# Fitting a minibinder to a charged helical surface on a GerMN domain protein

A surface that mixes small nonpolar side chains with charges of both signs poses a double problem: a binder must cover the nonpolar atoms without stranding the charges beside them. The target, a GerMN domain-containing protein from Caudoviricetes, presented such a surface to an 87-residue minibinder.

Target sequence: MIKLENTIKVFVPVTNNDGVKVDLNPEIKAALTVIGGATTYSARGNWVDDNKLYTDNINVIQFNTMDFNKDTTRVISDLVHSIFIKAEQLAVSVEINGVLYILESTEDIKELF

Starting binder sequence: SEEEIFNIDKLSSELSSMIDNGEDLSKFKDKALSLVKEYEEKYSEEEIEDSPYLVYMRALGKLPDDDPESIKAIIKIMSSRKDYEEQ

Here is the predicted structure of the unmutated complex.
């Protein structure tokens, strides 16, 4: 029996804010290769701002890891950084062991681990 | 220096050439492992832990011989990281 005690979910938008598909496949594949695997599922994000409902299509990449060694944290940090840059996002969500972090800049990535 | 051992531009060029010529990518993986060993022999454990590229170089050595798409993806992420760190 193998026990992987940690769960990290990275929330990846399918498109940027202009509706253009974002190619994050190299970053995702690199993270999978280092970590050994993930579960990916499609989801719909919904939130209200100024009494308006916003909806977004996302892919959730769930990593299960034994520990937070530097190899694991580095590849996840690089993936999150690429989401900010390539998807032109103002905020990126990451869930670690059931706690949701809403990162508001690439500088917040350093605070995750 | 780390760039003398992990020359990402050279590795990218070599990979492209090997793919274009239909060469066995096991040689590329062997080179990646050799470079990892060279880095680990030259630098302290603290420097090894701080390397932004060593994790990816190790991953290259662990890939199946018949997975060129994963090898390309790892090289591409290392190239992208180098580009925006220089900006």

All structures and outcomes here were computed, not measured, and real binding may differ.

In the starting model, binder helices 4 and 5 covered the target's Pro26, Ala30, Thr33, Val34 and Val75. The end of helix 3 and the following loop met target Lys70 and Arg74, while binder Arg58 and Arg81 paired with target Asp71 and Asp78, respectively. Each trial altered the incumbent, the best design up to that point.

## Trial 1: P68A

Under P68A, interaction with the target was predicted to be disfavoured. Binder Pro68, in helix 5, had no persistent target contact, yet the variant could not be placed reliably. Proline's backbone constraint may have helped position the helix, but the contacts offered no explanation.

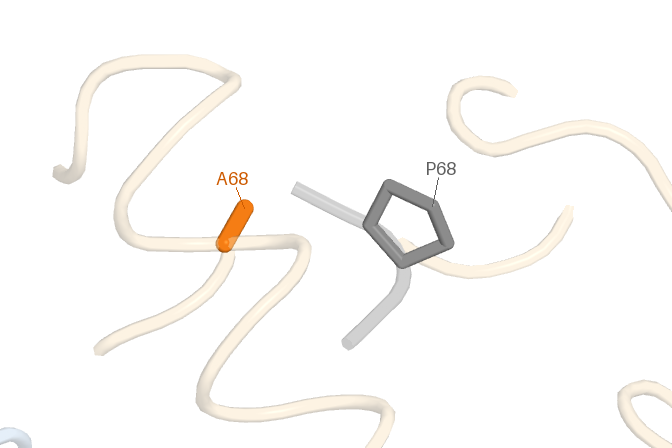
P68A overlaid on the earlier pose, with the old side chain gray and the new one orange; target residues, blue in other close-ups, are too distant to appear. The close-ups each come from a single predicted structure, whose polar contacts are dashed; the text counts only contacts that most of the models share.

## Trial 2: S51E/P52D/Y84L

Against the incumbent, S51E/P52D/Y84L lost heavily on predicted affinity and had no dependable bound arrangement. Binder loop residue Ser51 had made a backbone hydrogen bond to target Arg74, which its neighbour Pro52 grazed, while Tyr84 in helix 5 rested on target His81. Either the altered loop or the missing aromatic ring could have been responsible.

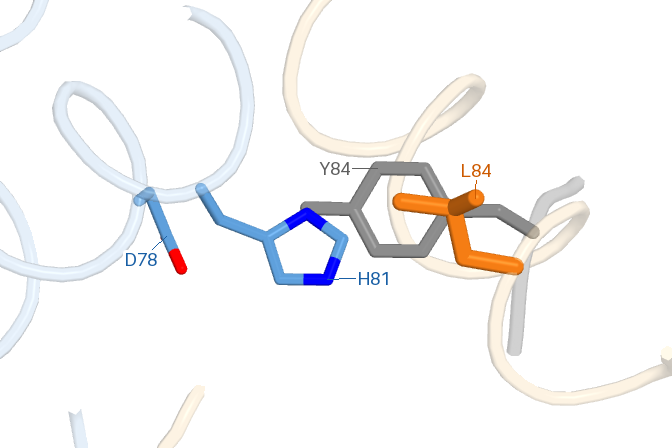
Y84L with target Asp78 and His81.

## Trial 3: K76I/Y84W

In the model, K76I/Y84W appeared favourable to binding, and it became the incumbent. Both positions lie in binder helix 5. Lys76 had lain against target Pro26, whereas Ile76 made no lasting contact. Trp84 kept tyrosine's contact with target His81 and also reached target Ile109 and Lys110, and binder Ile77 and Arg81 settled against target Asp78. The broader indole ring plausibly helped, although neither substitution was tested alone.

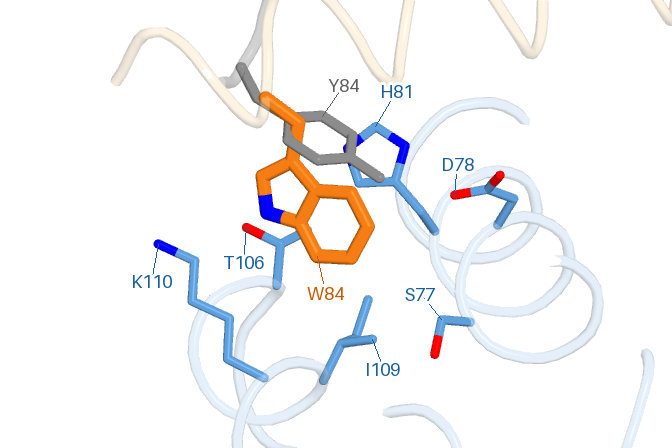
Y84W, with the old binder overlaid on the new pose, near target Asp78, His81, Ile109 and Lys110.

## Trial 4: V55K/L63S

After V55K/L63S, the binder showed a large loss in predicted affinity, and its placement became uncertain. Binder Val55, in helix 4, had nestled against target Val34, Asp71 and Val75, while loop residue Leu63 brushed target Lys29 and Thr33. Forcing a long, charged lysine against the target's valines was probably costly, though losing the leucine may have contributed.

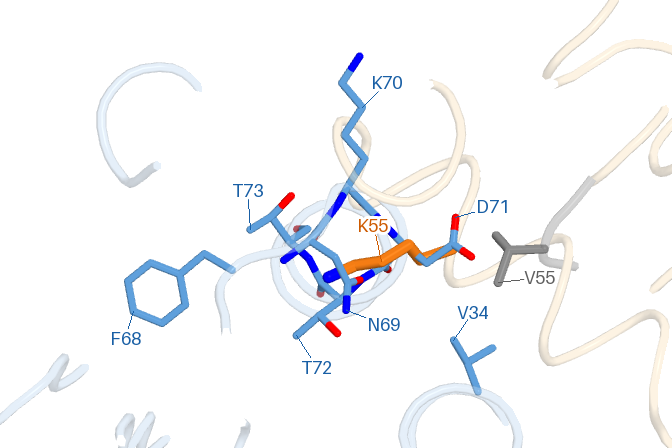
V55K overlaid on the earlier pose, near target Val34, Lys70 and Asp71.

## Trial 5: E49D/Y56E/I74A

With E49D/Y56E/I74A, the modelled interaction was strongly disfavoured, and no convincing complex emerged. Binder Glu49, in helix 3, had hydrogen-bonded to target Arg74 through the backbone. Tyr56, in helix 4, had covered target Val75 and hydrogen-bonded to target Asp78, and Ile74, in helix 5, had touched target Ala30. Glutamate would be expected to repel Asp78, and alanine to leave a gap.

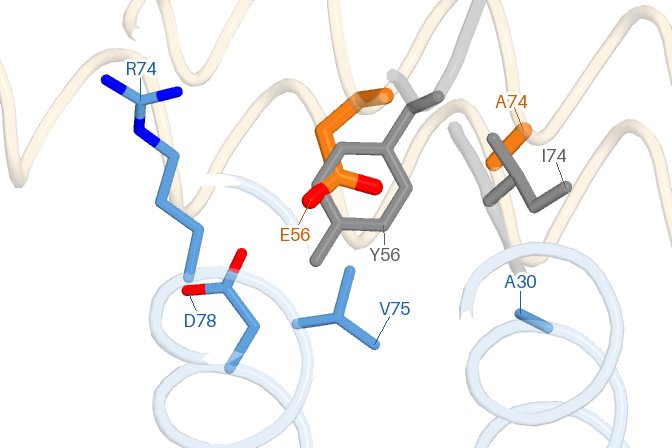
Y56E and I74A overlaid on the earlier pose, with target Ala30, Arg74, Val75 and Asp78.

## Trial 6: L63I/P64A

L63I/P64A fell far behind the incumbent on computed affinity and gave no trustworthy pose. Binder Leu63 had only skimmed target Lys29 and Thr33, and Pro64 only Lys29. Such light contacts hardly explained the result. Adding a β-branch and removing a proline may instead have reshaped the loop.

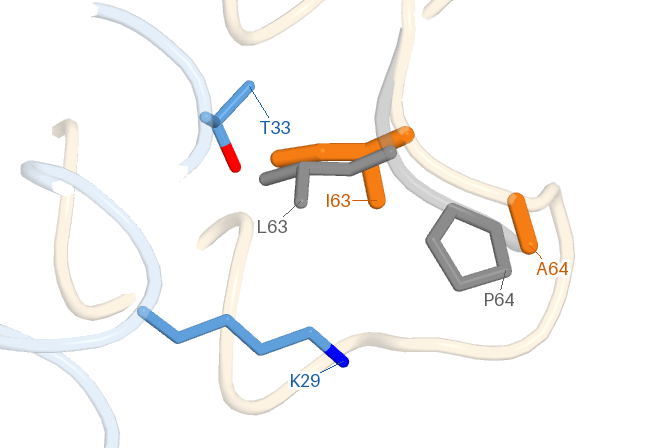
L63I and P64A overlaid on the earlier pose, with target Lys29 and Thr33.

## Trial 7: S51D

Placed in the incumbent, S51D appeared very unfavourable to predicted binding, leaving the binder's position unresolved. An acid near target Arg74 might seem attractive, but binder Ser51 had engaged that residue through a backbone hydrogen bond. Aspartate may have disturbed the loop geometry supporting this bond, as glutamate might have in trial 2.

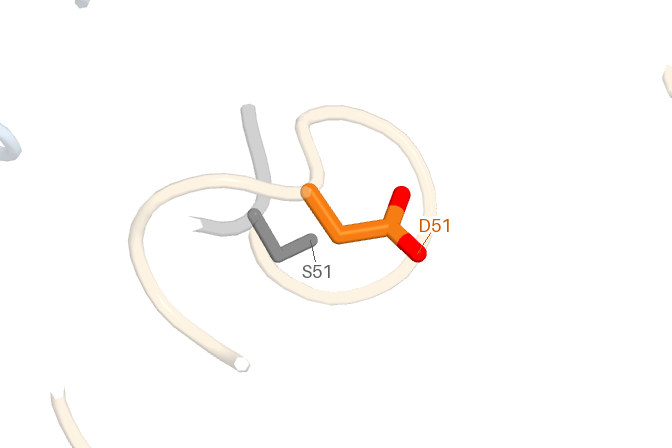
S51D overlaid on the earlier pose, with no target residue near enough to draw.

## Trial 8: I77V

After I77V, the binder showed a gain in predicted affinity, and this variant became the incumbent. In helix 5, Ile77 had touched target Glu27 and Asp78, whereas Val77 met target Pro26, Glu27 and Ala30. Nearby, binder Ala73, Ile74 and Ile76 picked up target Lys29, Thr33 and Pro26, respectively. Removing a methyl group apparently let the helix seat better, despite losses elsewhere that included the bond from binder Glu49 to target Arg74.

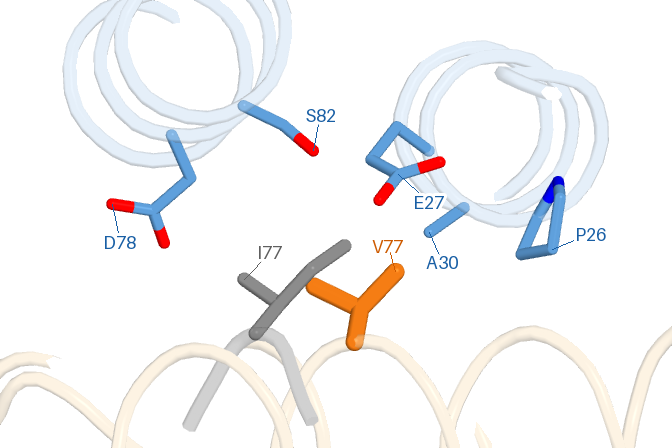
I77V with target Pro26, Glu27, Ala30 and Asp78.

## Trial 9: S26E/S34E

Under S26E/S34E, the predicted interaction was essentially unaffected, so the incumbent stayed. Neither position, both in binder helix 2, held a target contact as serine or glutamate. Elsewhere, binder Tyr56 gained contact with target Ala30, while binder Asp50 lost its salt bridge to target Lys70.

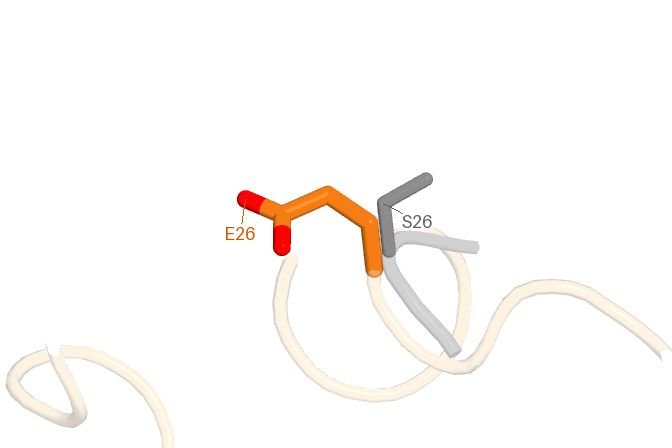
S26E, with no target residue close enough to show.

## Trial 10: P52V/V77I/S80T

Against the incumbent, P52V/V77I/S80T lost badly on modelled affinity and could not be positioned with confidence. Binder Pro52 had just reached target Arg74, and Ser80, in helix 5, just reached target Glu27. Restoring Ile77 reversed the previous improvement, but earlier incumbents had accommodated it. Suspicion therefore also fell on the lost loop proline and the bulkier threonine.

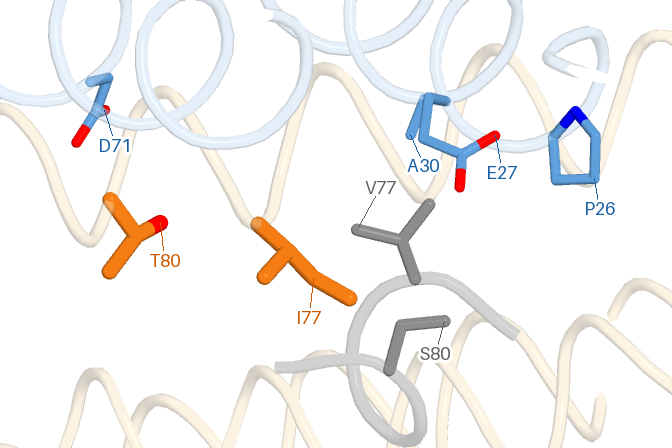
V77I and S80T overlaid on the earlier pose, near target Pro26, Glu27 and Ala30.

## Trial 11: V55S/I76M

V55S/I76M seemed unfavourable to binding in the model. Binder Val55 had contacted target Val34, Asp71, Arg74 and Val75, but serine retained only Asp71. Met76 met target Pro26 just as isoleucine had. Lost nonpolar packing at position 55 was thus the likelier cause, and gains elsewhere, including binder Tyr56 against target Val34, did not compensate.

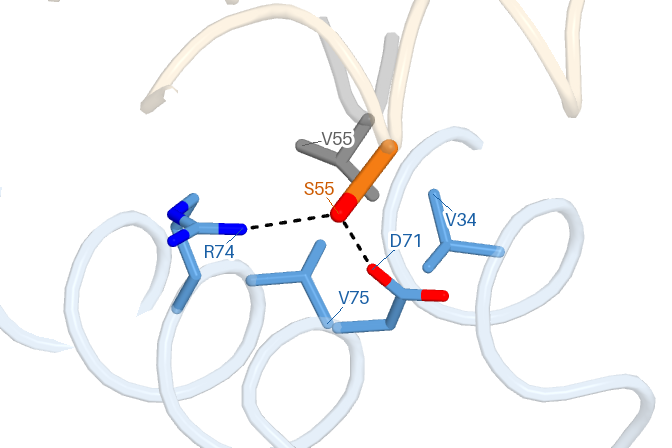
V55S with target Val34, Asp71, Arg74 and Val75.

## Trial 12: E49A/I74L

After E49A/I74L, predicted affinity was roughly level with that of the incumbent, which was retained. Binder Glu49 had leaned on target Lys70, whereas alanine only grazed target Arg74. Binder Leu74 kept target Ala30 but released Thr33, and the salt bridge from binder Asp50 to target Lys70 disappeared. These contacts seemed to have some latitude.

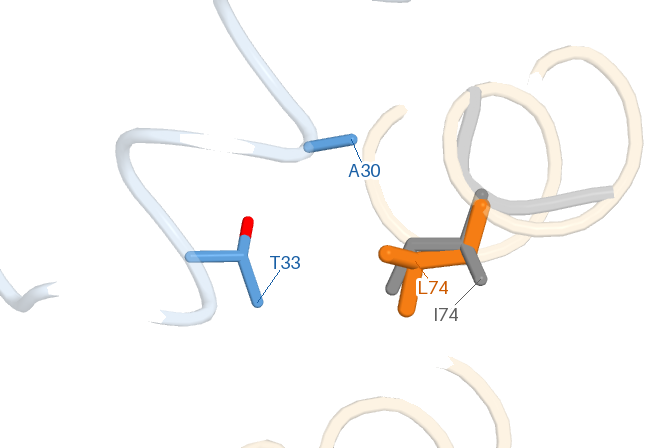
I74L with target Ala30 and Thr33.

## Trial 13: D50S/Y56R/V77D

Under D50S/Y56R/V77D, interaction was predicted to be strongly disfavoured, with no credible binding mode. Serine could not reproduce the salt bridge from binder Asp50 to target Lys70. Arginine replaced the binder ring that had covered target Val75, near the positive target Arg74. Aspartate at binder position 77 would face target Pro26, Ala30 and the like-charged Glu27. Any of these mismatches could have mattered.

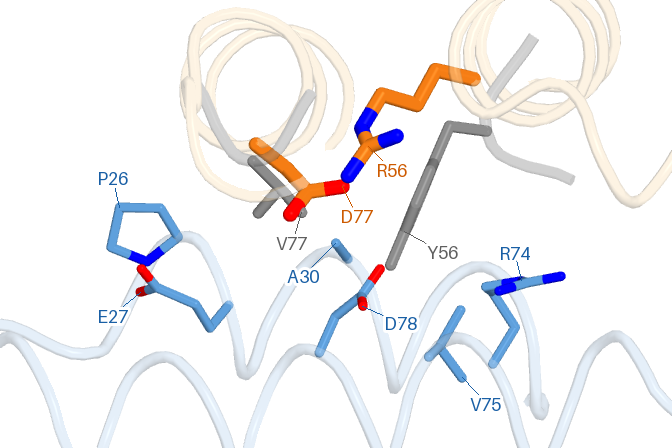
Y56R and V77D overlaid on the earlier pose, near target Pro26, Glu27, Ala30, Arg74, Val75 and Asp78.

## Trial 14: E49L/E69A/I74L

E49L/E69A/I74L trailed the incumbent widely on predicted affinity, and its pose was uncertain. Binder Leu74 had been tolerated in trial 12, which pointed toward the other substitutions or their combination. These removed acids beside target lysines: binder Glu49 had touched Lys70, and Glu69, in helix 5, had brushed Lys29. Since Ala49 had also been tolerated, losing that particular charge was an insufficient explanation.

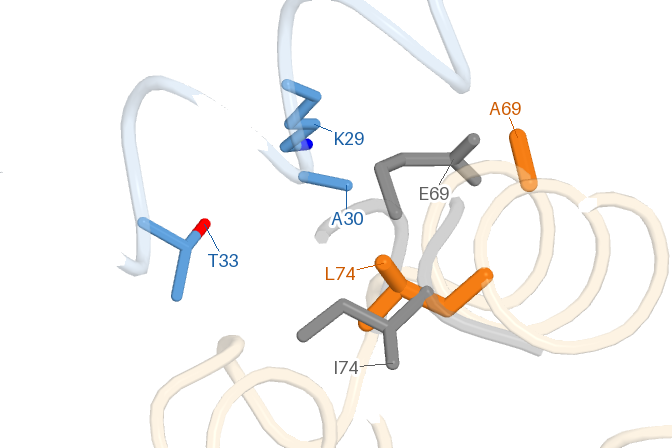
I74L and E69A with target Lys29, Ala30 and Thr33.

## Trial 15: E49Q/D50E/R81K

Placed in the incumbent, E49Q/D50E/R81K appeared favourable to modelled binding and was carried forward. Binder Gln49 exchanged contact with target Lys70 for a backbone hydrogen bond to target Arg74. Glu50 preserved aspartate's salt bridge to Lys70 and backbone bond to Arg74. Binder Lys81, in helix 5, kept the salt bridge to target Asp78 without arginine's close approach to Arg74. Reduced repulsion may have helped, but the contributions were not separated.

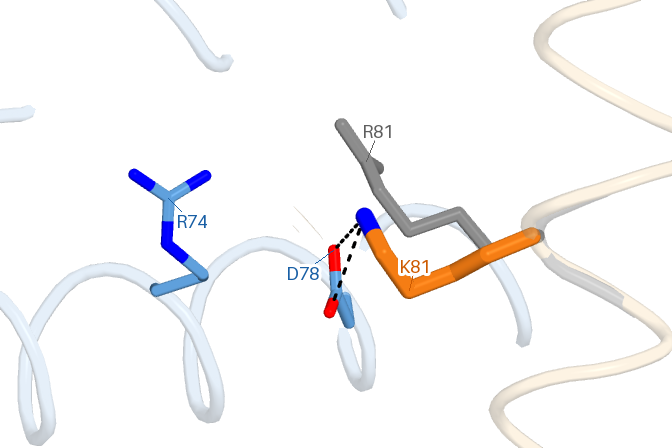
R81K with target Arg74 and Asp78.

## Trial 16: E50D/P68A

After E50D/P68A, the binder showed a steep drop in computed affinity and lacked a well-defined pose. Binder Glu50 had engaged target Lys70 and Arg74, but so had aspartate in earlier incumbents. P68A, unfavourable alone in trial 1, was a plausible contributor despite lying outside the contacts.

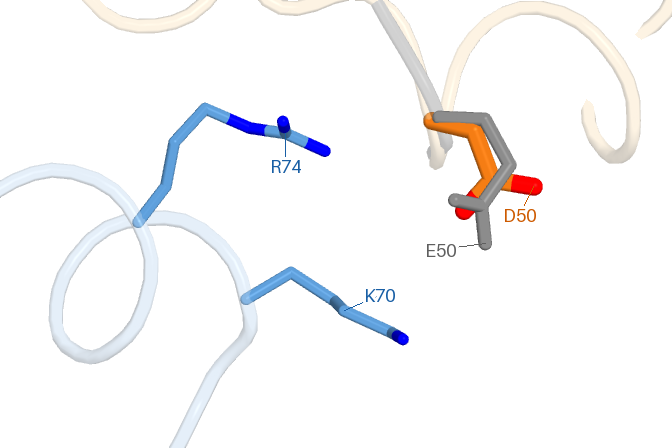
E50D overlaid on the earlier pose, with target Lys70 and Arg74.

## Trial 17: E50D/P68A/I74V

With E50D/P68A/I74V, the predicted interaction was strongly disfavoured. Binder Val74 retained isoleucine's contacts with target Ala30 and Thr33, Ala68 stayed clear of the target, and Asp50 still paired with target Lys70. However, binder positions 49, 50 and 51 all lost their backbone hydrogen bonds to target Arg74, and Val55 lost contact with it. Disengagement from this arginine probably mattered, whichever substitution caused it.

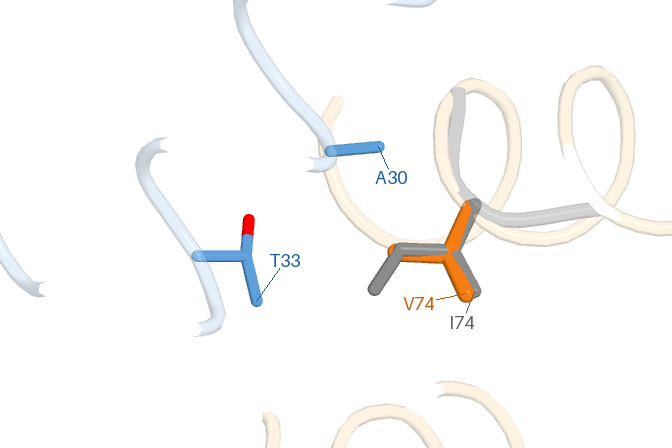
I74V with target Ala30 and Thr33.

## What this target wants from a binder

The best design was that of trial 15, carrying E49Q/D50E/K76I/I77V/R81K/Y84W. It had a confidently modelled interface and was predicted to bind far better than the start.

Final binder sequence: SEEEIFNIDKLSSELSSMIDNGEDLSKFKDKALSLVKEYEEKYSEEEIQESPYLVYMRALGKLPDDDPESIKAIIIVMSSKKDWEEQ

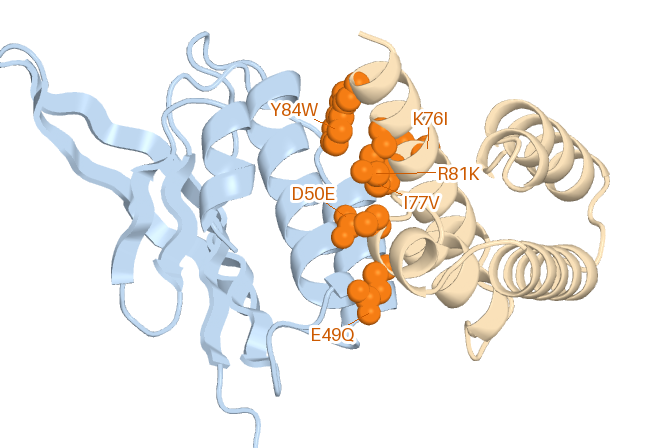
The final complex, with the target pale blue, the binder pale orange and side chains that differ from the start as orange spheres.

The predictions favoured compact nonpolar side chains over the target's nonpolar patches: binder Val55 against Val34 and Val75, Ile74 against Ala30 and Thr33, and valine rather than isoleucine at 77 against Glu27 and Ala30. The best design also used aromatic rings, with binder Tyr56 covering target Val75 and hydrogen-bonding to Asp78, and binder Trp84 lying on target Asp78, His81 and Ser82.

The favoured charge pattern paired binder Glu50, Arg58 and Lys81 with target Lys70, Asp71 and Asp78, respectively, while binder positions 49 to 51 held target Arg74 through backbone hydrogen bonds.

The predictions argued against aspartate at binder position 51 and alanine in place of Pro68. Less certainly, because these substitutions came in groups, they discouraged polar side chains at 55, charges at 56 or 77, and replacement of the loop residues Pro52, Leu63 and Pro64.